# Mutating a nanobody against type III pantothenate kinase

An arginine in a loop of type III pantothenate kinase, just past a helical stretch rich in phenylalanine, placed a positive charge beside a cluster of aromatic rings. This was the site approached by a 114-residue nanobody. All structures and binding outcomes described here were computational estimates, and none was measured.

Target sequence: MDRMVKALCFDIGNTRIRYGLFGNDELMKKGEGVPDPELLKGVNYIAYTSVSSRNYEKVSRIFEQKRNVLHLSAAAQNILTINYTNPLTLGDDRVANALFLFFKFRNGLIIDAGTFITFDLVRKTTHYPLAIIPGIHLLKEIYKRGDNLKKLTPEIGKIPLPHSTGEAIASGLYSLLRGSFREILSLLSEAPDKIILTGGDAHILKDIISEAQVEEDATLWGIYFWLKNQISDFTL

Starting nanobody: QVQLVESGGGLVQVGGSLRLSCVVSGSRRSFNPLGWYRQAPGKRREMVADISYMSYTDYAGSVKGRFTISRDNAKKTSYLQMNNVKPEDTGVYYCRLYAPTDYWGQGTQVTVSS

This is the structural model for those sequences.
Amino acid sequence: MDRMVKALCFDIGNTRIRYGLFGNDELMKKGEGVPDPELLKGVNYIAYTSVSSRNYEKVSRIFEQKRNVLHLSAAAQNILTINYTNPLTLGDDRVANALFLFFKFRNGLIIDAGTFITFDLVRKTTHYPLAIIPGIHLLKEIYKRGDNLKKLTPEIGKIPLPHSTGEAIASGLYSLLRGSFREILSLLSEAPDKIILTGGDAHILKDIISEAQVEEDATLWGIYFWLKNQISDFTL
Amino acid sequence: QVQLVESGGGLVQVGGSLRLSCVVSGSRRSFNPLGWYRQAPGKRREMVADISYMSYTDYAGSVKGRFTISRDNAKKTSYLQMNNVKPEDTGVYYCRLYAPTDYWGQGTQVTVSS
């Protein structure tokens, strides 16, 4: 009987903290926020990404109480070459997303629909960080800057010939999101084999980028795959 | 130090079967995606099949339906099952571990006789 090694992985974002409990290459339990202390019992390793100091502080006491806490960052991995002049400026979550692509699909494009929408490409063994654009909630909030627009509830819709200001906004949001995707793809020398959507707004973006596949927990899986790589090194 | 050792090559008759193995030794990169490549005399090394850690596979068109790649992550081993082999399958078969620095095995010879 093999003793299961359990890992609790944290994706510490600007808007939310996500966590997942892994064992035997399975995501056994997931949640948001600060996990119940009972979930921490029997956890052998903690691994995390963080792009928010504020949200990190909410779970930092958990990390201080465990001896096996590992931080995934661009500097912490040598699995992929990162195509940035200064890789240290790349957000942890984008590194995790690229590692998910690499370990699950070998290559592809991942689009993370969080607070910001990020585009990351993996080809061969190189991570090509691509665009960052405002997330859906940020895009909708900007209309509050207009006196005549702030009373509207922005929606997203494919409307070729709008008949109202509300429809013009909906058409514009669709065009910004779909158009950004199309242009980013058109600048690539080859189309990616796989297009993956993740993040809190993945299902909304799926309606706009229907050719993509939703992988809801990609960032957590990316952290887990990196951790497995590190643990193997420690056990030797 | 990552090392790759192929085995299972040899002489096989047209229409026959052969199974190649690639054992990956080393602590870190044994979970990386892995590919099988082949090189016939006078030709470039070409991809035959590859497989991700989660067993997502891809095949060259010339072998699709005849060859099957698999991996056993616990044994750090990849397999290439070659069925219904043809003379054009003759060559040295290499296993490749996908990393920023290329890791290749020494190769195993497959010879298909008519």
């Amino acid at each position: 009987m093999d003793r299961m090694v359990k890992a609790l992985c944290f994706d510490i974002g600007n808007t939310r903290i996500r966590y997942g409990l892994f064992g035997n290459d399975e995501l056994m339990k997931k949640g948001e926020g600060v996990p119940d202390p009972e979930l921490l019992k029997g956890v052998n390793y903690i691994a995390y990404t963080s792009v928010s100091s504020r949200n990190y502080e909410k779970v930092s006491r958990i990390f201080e109480q465990k001896r096996n806490v590992l931080h995934l960052s661009a500097a912490a991995q040598n699995i992929l070459t990162i195509n940035y002049t200064n890789p240290l400026t790349l957000g942890d979550d984008r590194v995790a997303n690229a590692l998910f692509l690499f370990f699950k699909f070998r290559n592809g494009l991942i689009i993370d629909a969080g607070t910001f929408i990020t585009f990351d490409l993996v080809r061969k063994t190189t991570h090509y960080p691509l665009a960052i654009i405002p997330g859906i909630h940020l895009l909708k909030e900007i209309y509050k800057r207009g006196d005549n627009l702030k009373k509207l509830t922005p929606e997203i819709g494919k409307i070729p010939l709008p008949h109202s200001t509300g429809e013009a906004i909906a058409s514009g949001l669709y065009s910004l999101l779909r158009g950004s995707f199309r242009e980013i793809l058109s600048l690539l020398s080859e189309a990616p084999d796989k297009i993956i959507l993740t993040g809190g707004d993945a299902h909304i973006l799926k309606d706009i980028i229907s050719e993509a596949q939703v992988e809801e927990d990609a960032t957590l899986w990316g952290i887990y795959f990196w951790l497995k790589n590190q643990i193997s090194d420690f056990t030797l | 130090q990552v090392q790759l050792v192929e085995s299972g090559g040899g002489l096989v008759q047209v229409g026959g079967s052969l199974r190649l193995s690639c054992v990956v030794s080393g602590s870190r990169r044994s979970f990386n995606p892995l590919g099988w490549y082949r090189q016939a005399p006078g030709k470039r090394r070409e991809m035959v099949a590859d497989i991700s850690y989660m067993s997502y596979t891809d095949y060259a068109g010339s072998v699709k339906g005849r060859f099957t790649i698999s991996r056993d992550n616990a044994k750090k081993t990849s397999y290439l099952q070659m069925n219904n082999v043809k003379p054009e399958d003759t060559g040295v078969y290499y296993c490749r571990l996908y990393a920023p620095t290329d890791y290749w095995g020494q190769g195993t010879q497959v010879t298909v006789s008519s």

Residues were numbered sequentially along each chain, not by an antibody scheme. In the nanobody's second binding loop, CDR2, Asp50 formed a salt bridge with target Arg106, while Ser52, Tyr53 and Met54 hydrogen-bonded to the backbone of target Phe103 and Lys104. CDR1 touched target Phe102 and Lys228, and CDR3 reached target Ile79 and Leu80. This nanobody was the first working design, the reference against which mutations were judged.

## Round 1: Ser27 to Arg, Tyr53 to Gly, Tyr98 to Asp

These three mutations were expected to give a far weaker binder. Gly53 kept its backbone hydrogen bond to target Phe103, but lost the tyrosine's packing on target Asp25, Phe103 and Phe225 and its hydrogen bonds to Asp25 and Lys228. Arg27 gave up a bond to target Asp233. Asp98 gained a salt bridge to target Arg106, apparently too little to offset these losses.

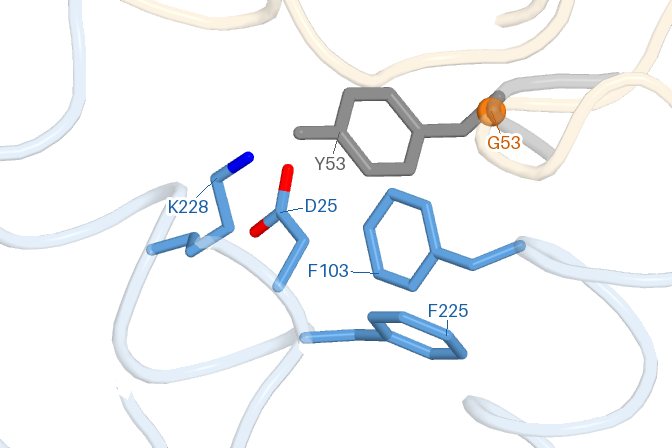
Tyr53 to Gly near target Asp25, Phe103, Phe225 and Lys228, with the old side chain gray, the new residue orange and the target blue. Dashes in these pictures mark polar contacts in a single prediction; only those that persist from model to model count as bonds in the text.

## Round 2: Arg29 to Lys, Tyr53 to Thr, Tyr98 to Asp

A much weaker binder was again predicted, and the variant could not be placed reliably on the target. Threonine probably could not fill the space of the Tyr53 ring. Both rounds also included Asp98, however, so the loss could not be assigned to position 53 alone.

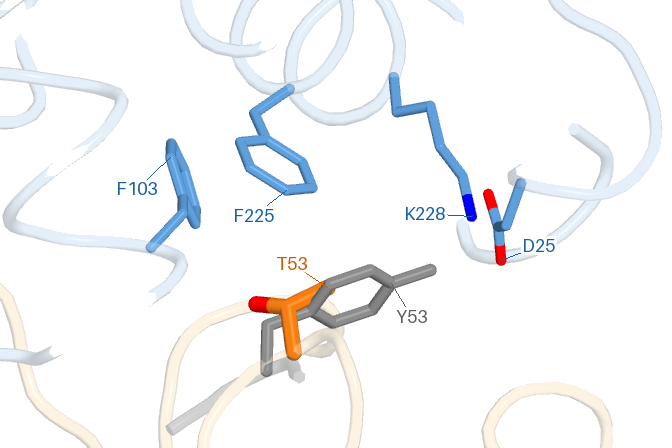
Tyr53 to Thr beside target Asp25, Phe103, Phe225 and Lys228.

## Round 3: Asn32 to Tyr, Pro100 to Lys

This variant was expected to be a stronger binder and became the working design. In CDR1, Asn32 had touched only target Phe102, whereas the larger tyrosine lay against Ile79, Phe102 and Phe103 and hydrogen-bonded to Asn229. A ring with a polar tip plausibly suited this hydrophobic patch and its polar edge. In CDR3, Lys100 kept proline's contacts with target Ile79 and Leu80 and added hydrogen bonds to Asn78. Either mutation could have supplied the gain.

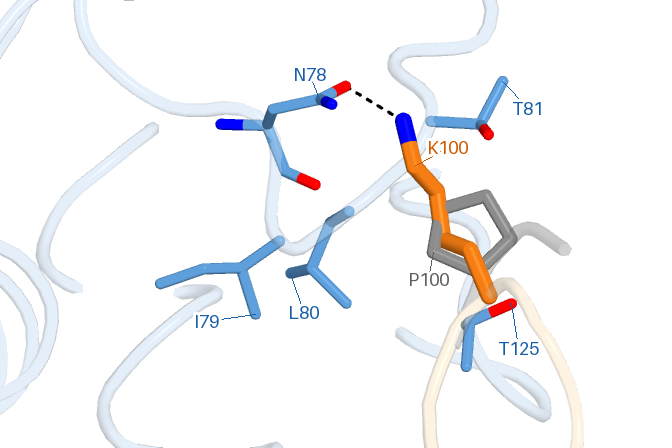
Pro100 to Lys with target Asn78, Ile79, Leu80, Thr81 and Thr125.

## Round 4: Tyr32 to Arg, Pro33 to Gly

Changing these CDR1 neighbors gave what was expected to be a far weaker binder, with no dependable bound position. Arginine brought a charge to a position that had faced hydrophobic side chains. Glycine removed the proline ring that had rested on target Phe102 and Arg106, and may also have loosened the loop.

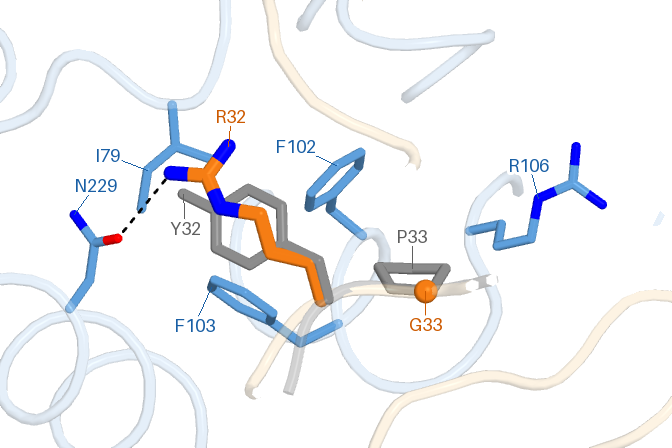
Tyr32 to Arg and Pro33 to Gly among target Ile79, Phe102, Phe103, Arg106 and Asn229.

## Round 5: Ser27 to Phe, Ala99 to Lys

The prediction for this pair was a much weaker binder. Ser27 had lain against target Thr235 and made a backbone hydrogen bond to it, but phenylalanine only grazed target Asp233 and Leu236. Lys99, like alanine, scarcely reached target Thr125, and nanobody Phe31 lost contact with target Asn229. These modest changes did not fully explain so large a drop.

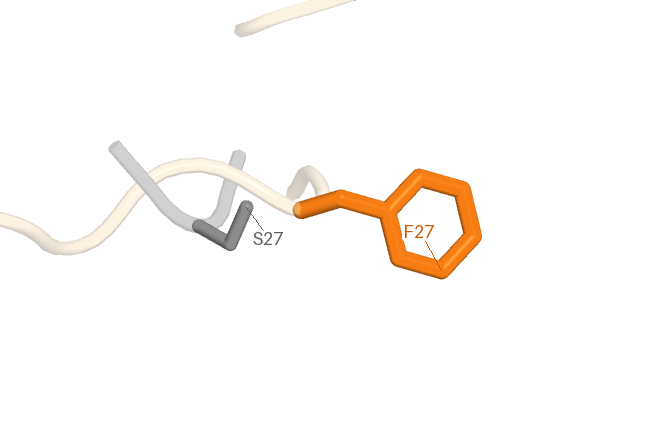
Ser27 to Phe, with the earlier nanobody laid onto the new pose.

## Round 6: Phe31 to Gly, Ser52 to Glu

This variant, too, was expected to be a far weaker binder, and its placement was uncertain. Glycine deleted a ring that had contacted target Phe103, Phe225, Lys228 and Asn229. Glutamate was probably too long for the spot where serine had bonded to the backbone of target Lys104.

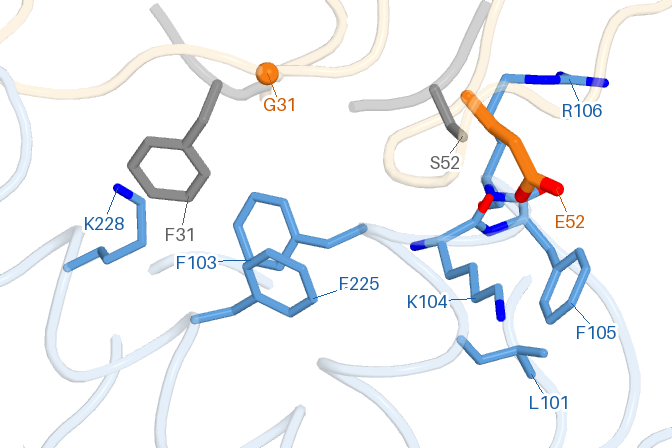
Phe31 to Gly and Ser52 to Glu, laid onto the earlier pose near target Phe103, Lys104, Phe225 and Lys228.

## Round 7: Asp50 to Glu, Ala99 to Trp

Enlarging these two residues was predicted to make a far weaker binder. Glu50 kept the salt bridge to target Arg106 but no longer packed against it, while Trp99 gained contact with target Asn78 and Ile79. The contacts, mostly gains, did not account for the result, although the shorter aspartate may have fitted the arginine better.

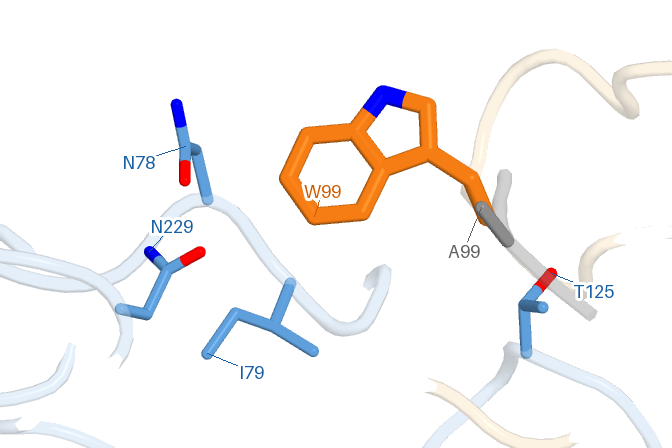
Ala99 to Trp near target Asn78, Ile79, Thr125 and Asn229.

## Round 8: Arg29 to Tyr, Ser52 to Thr, Tyr53 to Phe

A stronger binder was expected from these mutations, and all three entered the working design. Thr52 preserved the hydrogen bond to the backbone of target Lys104 and, being a methyl group larger, also reached Phe105. Phe53 lost the hydrogen bond to target Asp25 but still rested on Asp25 and Phe225, suggesting that the ring mattered more than the hydroxyl. Neither residue at position 29 made lasting contact. The individual contributions were not separated.

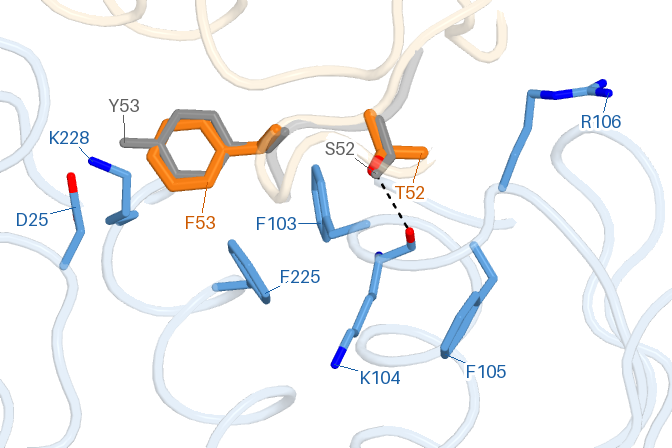
Ser52 to Thr and Tyr53 to Phe with target Asp25, Lys104, Phe105 and Phe225.

## Round 9: Phe31 to Met, Tyr56 to Leu

The result was expected to be a comparable binder, so the working design was retained. Met31 reached the same target residues as phenylalanine, and Leu56 kept contact with target Phe105 while adding Lys194. Sizable hydrophobic side chains thus seemed able to stand in for both rings.

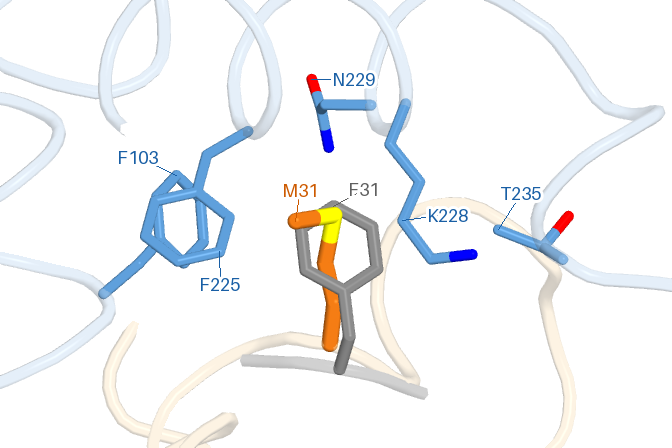
Phe31 to Met among target Phe103, Phe225, Lys228 and Asn229.

## Round 10: Arg28 to Tyr, Tyr56 to Trp

With these aromatic replacements, the nanobody was expected to be a weaker binder. Position 28 exchanged contact with target Asn229 for Ser232, and Trp56 touched target Phe105 and Lys194, as leucine had. The larger ring found no further partners, but the cause of the decline was unclear.

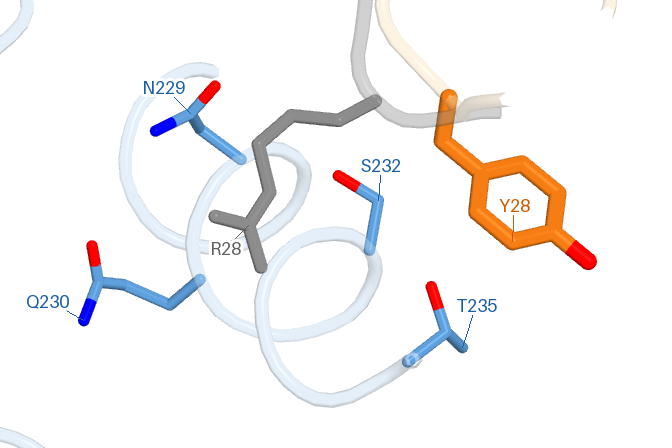
Arg28 to Tyr near target Asn229, Gln230, Ser232 and Thr235.

## Round 11: Thr52 to Ile, Asp58 to Phe

These CDR2 mutations were predicted to yield a far weaker binder, and no convincing complex emerged. Isoleucine is branched like threonine but lacks a hydroxyl to bond with the backbone of target Lys104, a plausible cause. Asp58 had made no consistent target contact, though its replacement could also have contributed.

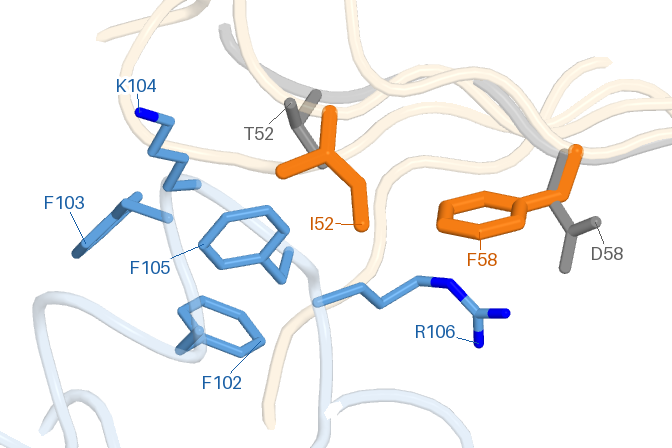
Thr52 to Ile and Asp58 to Phe, laid onto the earlier pose beside target Phe102 through Arg106.

## Round 12: Ser27 to His, Thr52 to Phe

Here the expectation was a much weaker binder. Phe52 lay against target Lys104, Phe105 and Arg106 but lacked the hydrogen bond. Its bulk may also have displaced CDR1, since nanobody Phe31 lost contact with target Phe225, and nanobody Pro33 with target Arg106. Position 27 had no stable partner before or after.

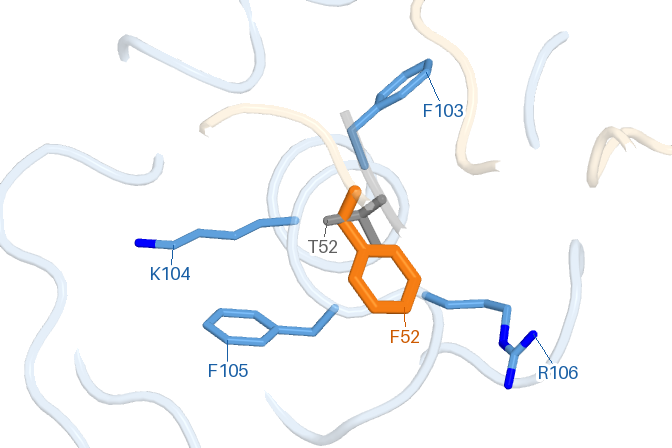
Thr52 to Phe beside target Phe103, Lys104, Phe105 and Arg106.

## Round 13: Arg28 to Lys, Tyr98 to Glu

This pair was expected to produce a stronger binder and was carried forward. Tyr98 had simply rested against target Arg106, whereas glutamate formed a salt bridge with it and touched Phe102. The arginine now had two acidic partners, nanobody Asp50 and Glu98, although the like charge of nanobody Arg96 also lay close. Lys28 had less contact with target Asn229 than arginine had, making Glu98 the likelier, but unproven, source of the gain.

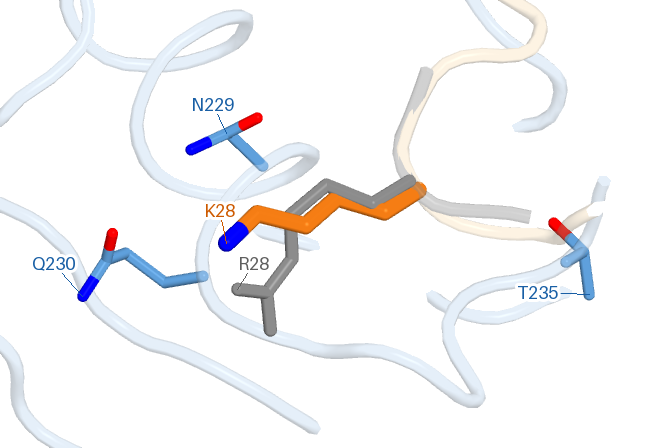
Arg28 to Lys near target Asn229, Gln230 and Thr235.

## Round 14: Thr52 to Ser, Tyr56 to Asn

Shrinking these side chains was expected to leave a far weaker binder. Ser52 kept its hydrogen bond but lost contact with target Phe105 and Arg106. Asn56 still touched target Phe105 and gained a bond to the backbone of Lys104, but lost Lys194. The added hydrogen bond apparently could not replace the lost packing.

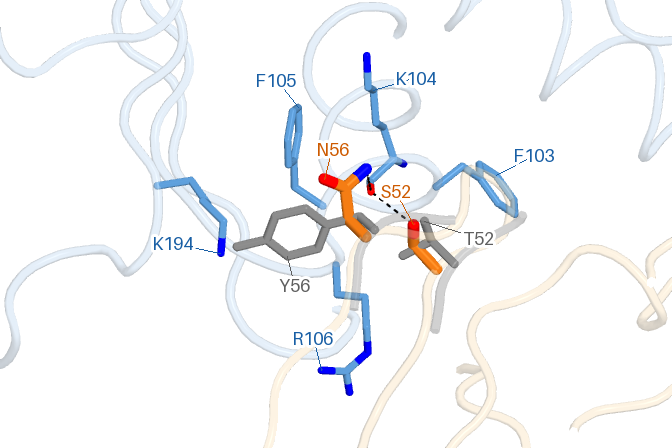
Thr52 to Ser and Tyr56 to Asn with target Lys104, Phe105, Arg106 and Lys194.

## Round 15: Phe31 to Leu, Tyr32 to Ser

A weaker binder was predicted, and the working design stood. Leu31 kept most of phenylalanine's contacts, losing target Asn229. Ser32 merely brushed target Phe103, giving up Ile79, Phe102 and the bond to Asn229, probably the greater loss.

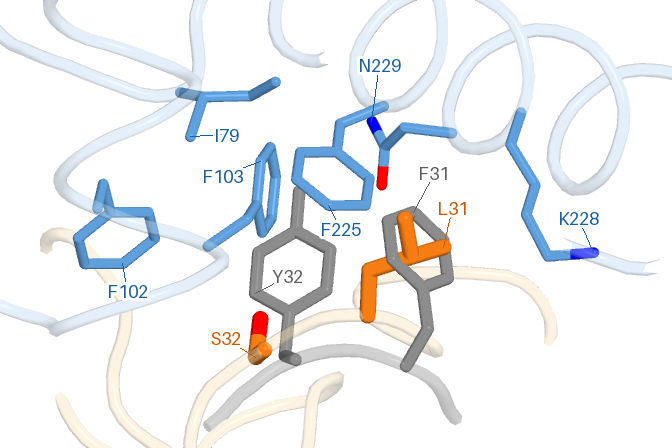
Phe31 to Leu and Tyr32 to Ser among target Ile79, Phe102, Phe103, Phe225, Lys228 and Asn229.

## The final design

The best design combined Arg28 to Lys, Arg29 to Tyr, Asn32 to Tyr, Ser52 to Thr, Tyr53 to Phe, Tyr98 to Glu and Pro100 to Lys. It was expected to be a far stronger binder than the starting nanobody, and its interface was modelled with confidence.

Final nanobody: QVQLVESGGGLVQVGGSLRLSCVVSGSKYSFYPLGWYRQAPGKRREMVADITFMSYTDYAGSVKGRFTISRDNAKKTSYLQMNNVKPEDTGVYYCRLEAKTDYWGQGTQVTVSS

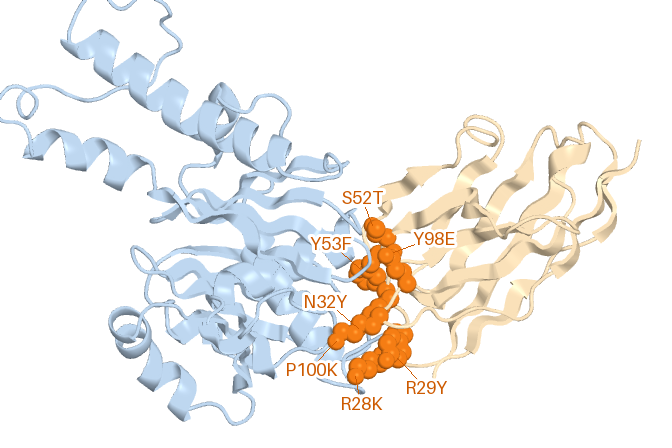
The final complex, with the target pale blue, the nanobody pale orange and the mutated side chains as orange spheres.

## What the target wanted from a binder

Because mutations came in groups, each preference remained an inference. The predictions favored acidic partners for target Arg106, supplied by nanobody Asp50 and Glu98, and hydrophobic cover for the target's phenylalanines. On the nanobody, that meant phenylalanine or methionine at 31, tyrosine at 32, proline at 33, an aromatic ring at 53 and tyrosine or leucine at 56, alongside the unchanged Met54. Polar groups did best where they came with packing, as with Thr52 against target Lys104 and Lys100 against target Asn78.

The predictions disfavored variants with glycine at 31, 33 or 53, small polar residues at 32, 53 or 56, or arginine at 32. They also went against larger side chains at 27, 50 or 99, and against any replacement tried at 52 that lacked a small hydroxyl-bearing side chain.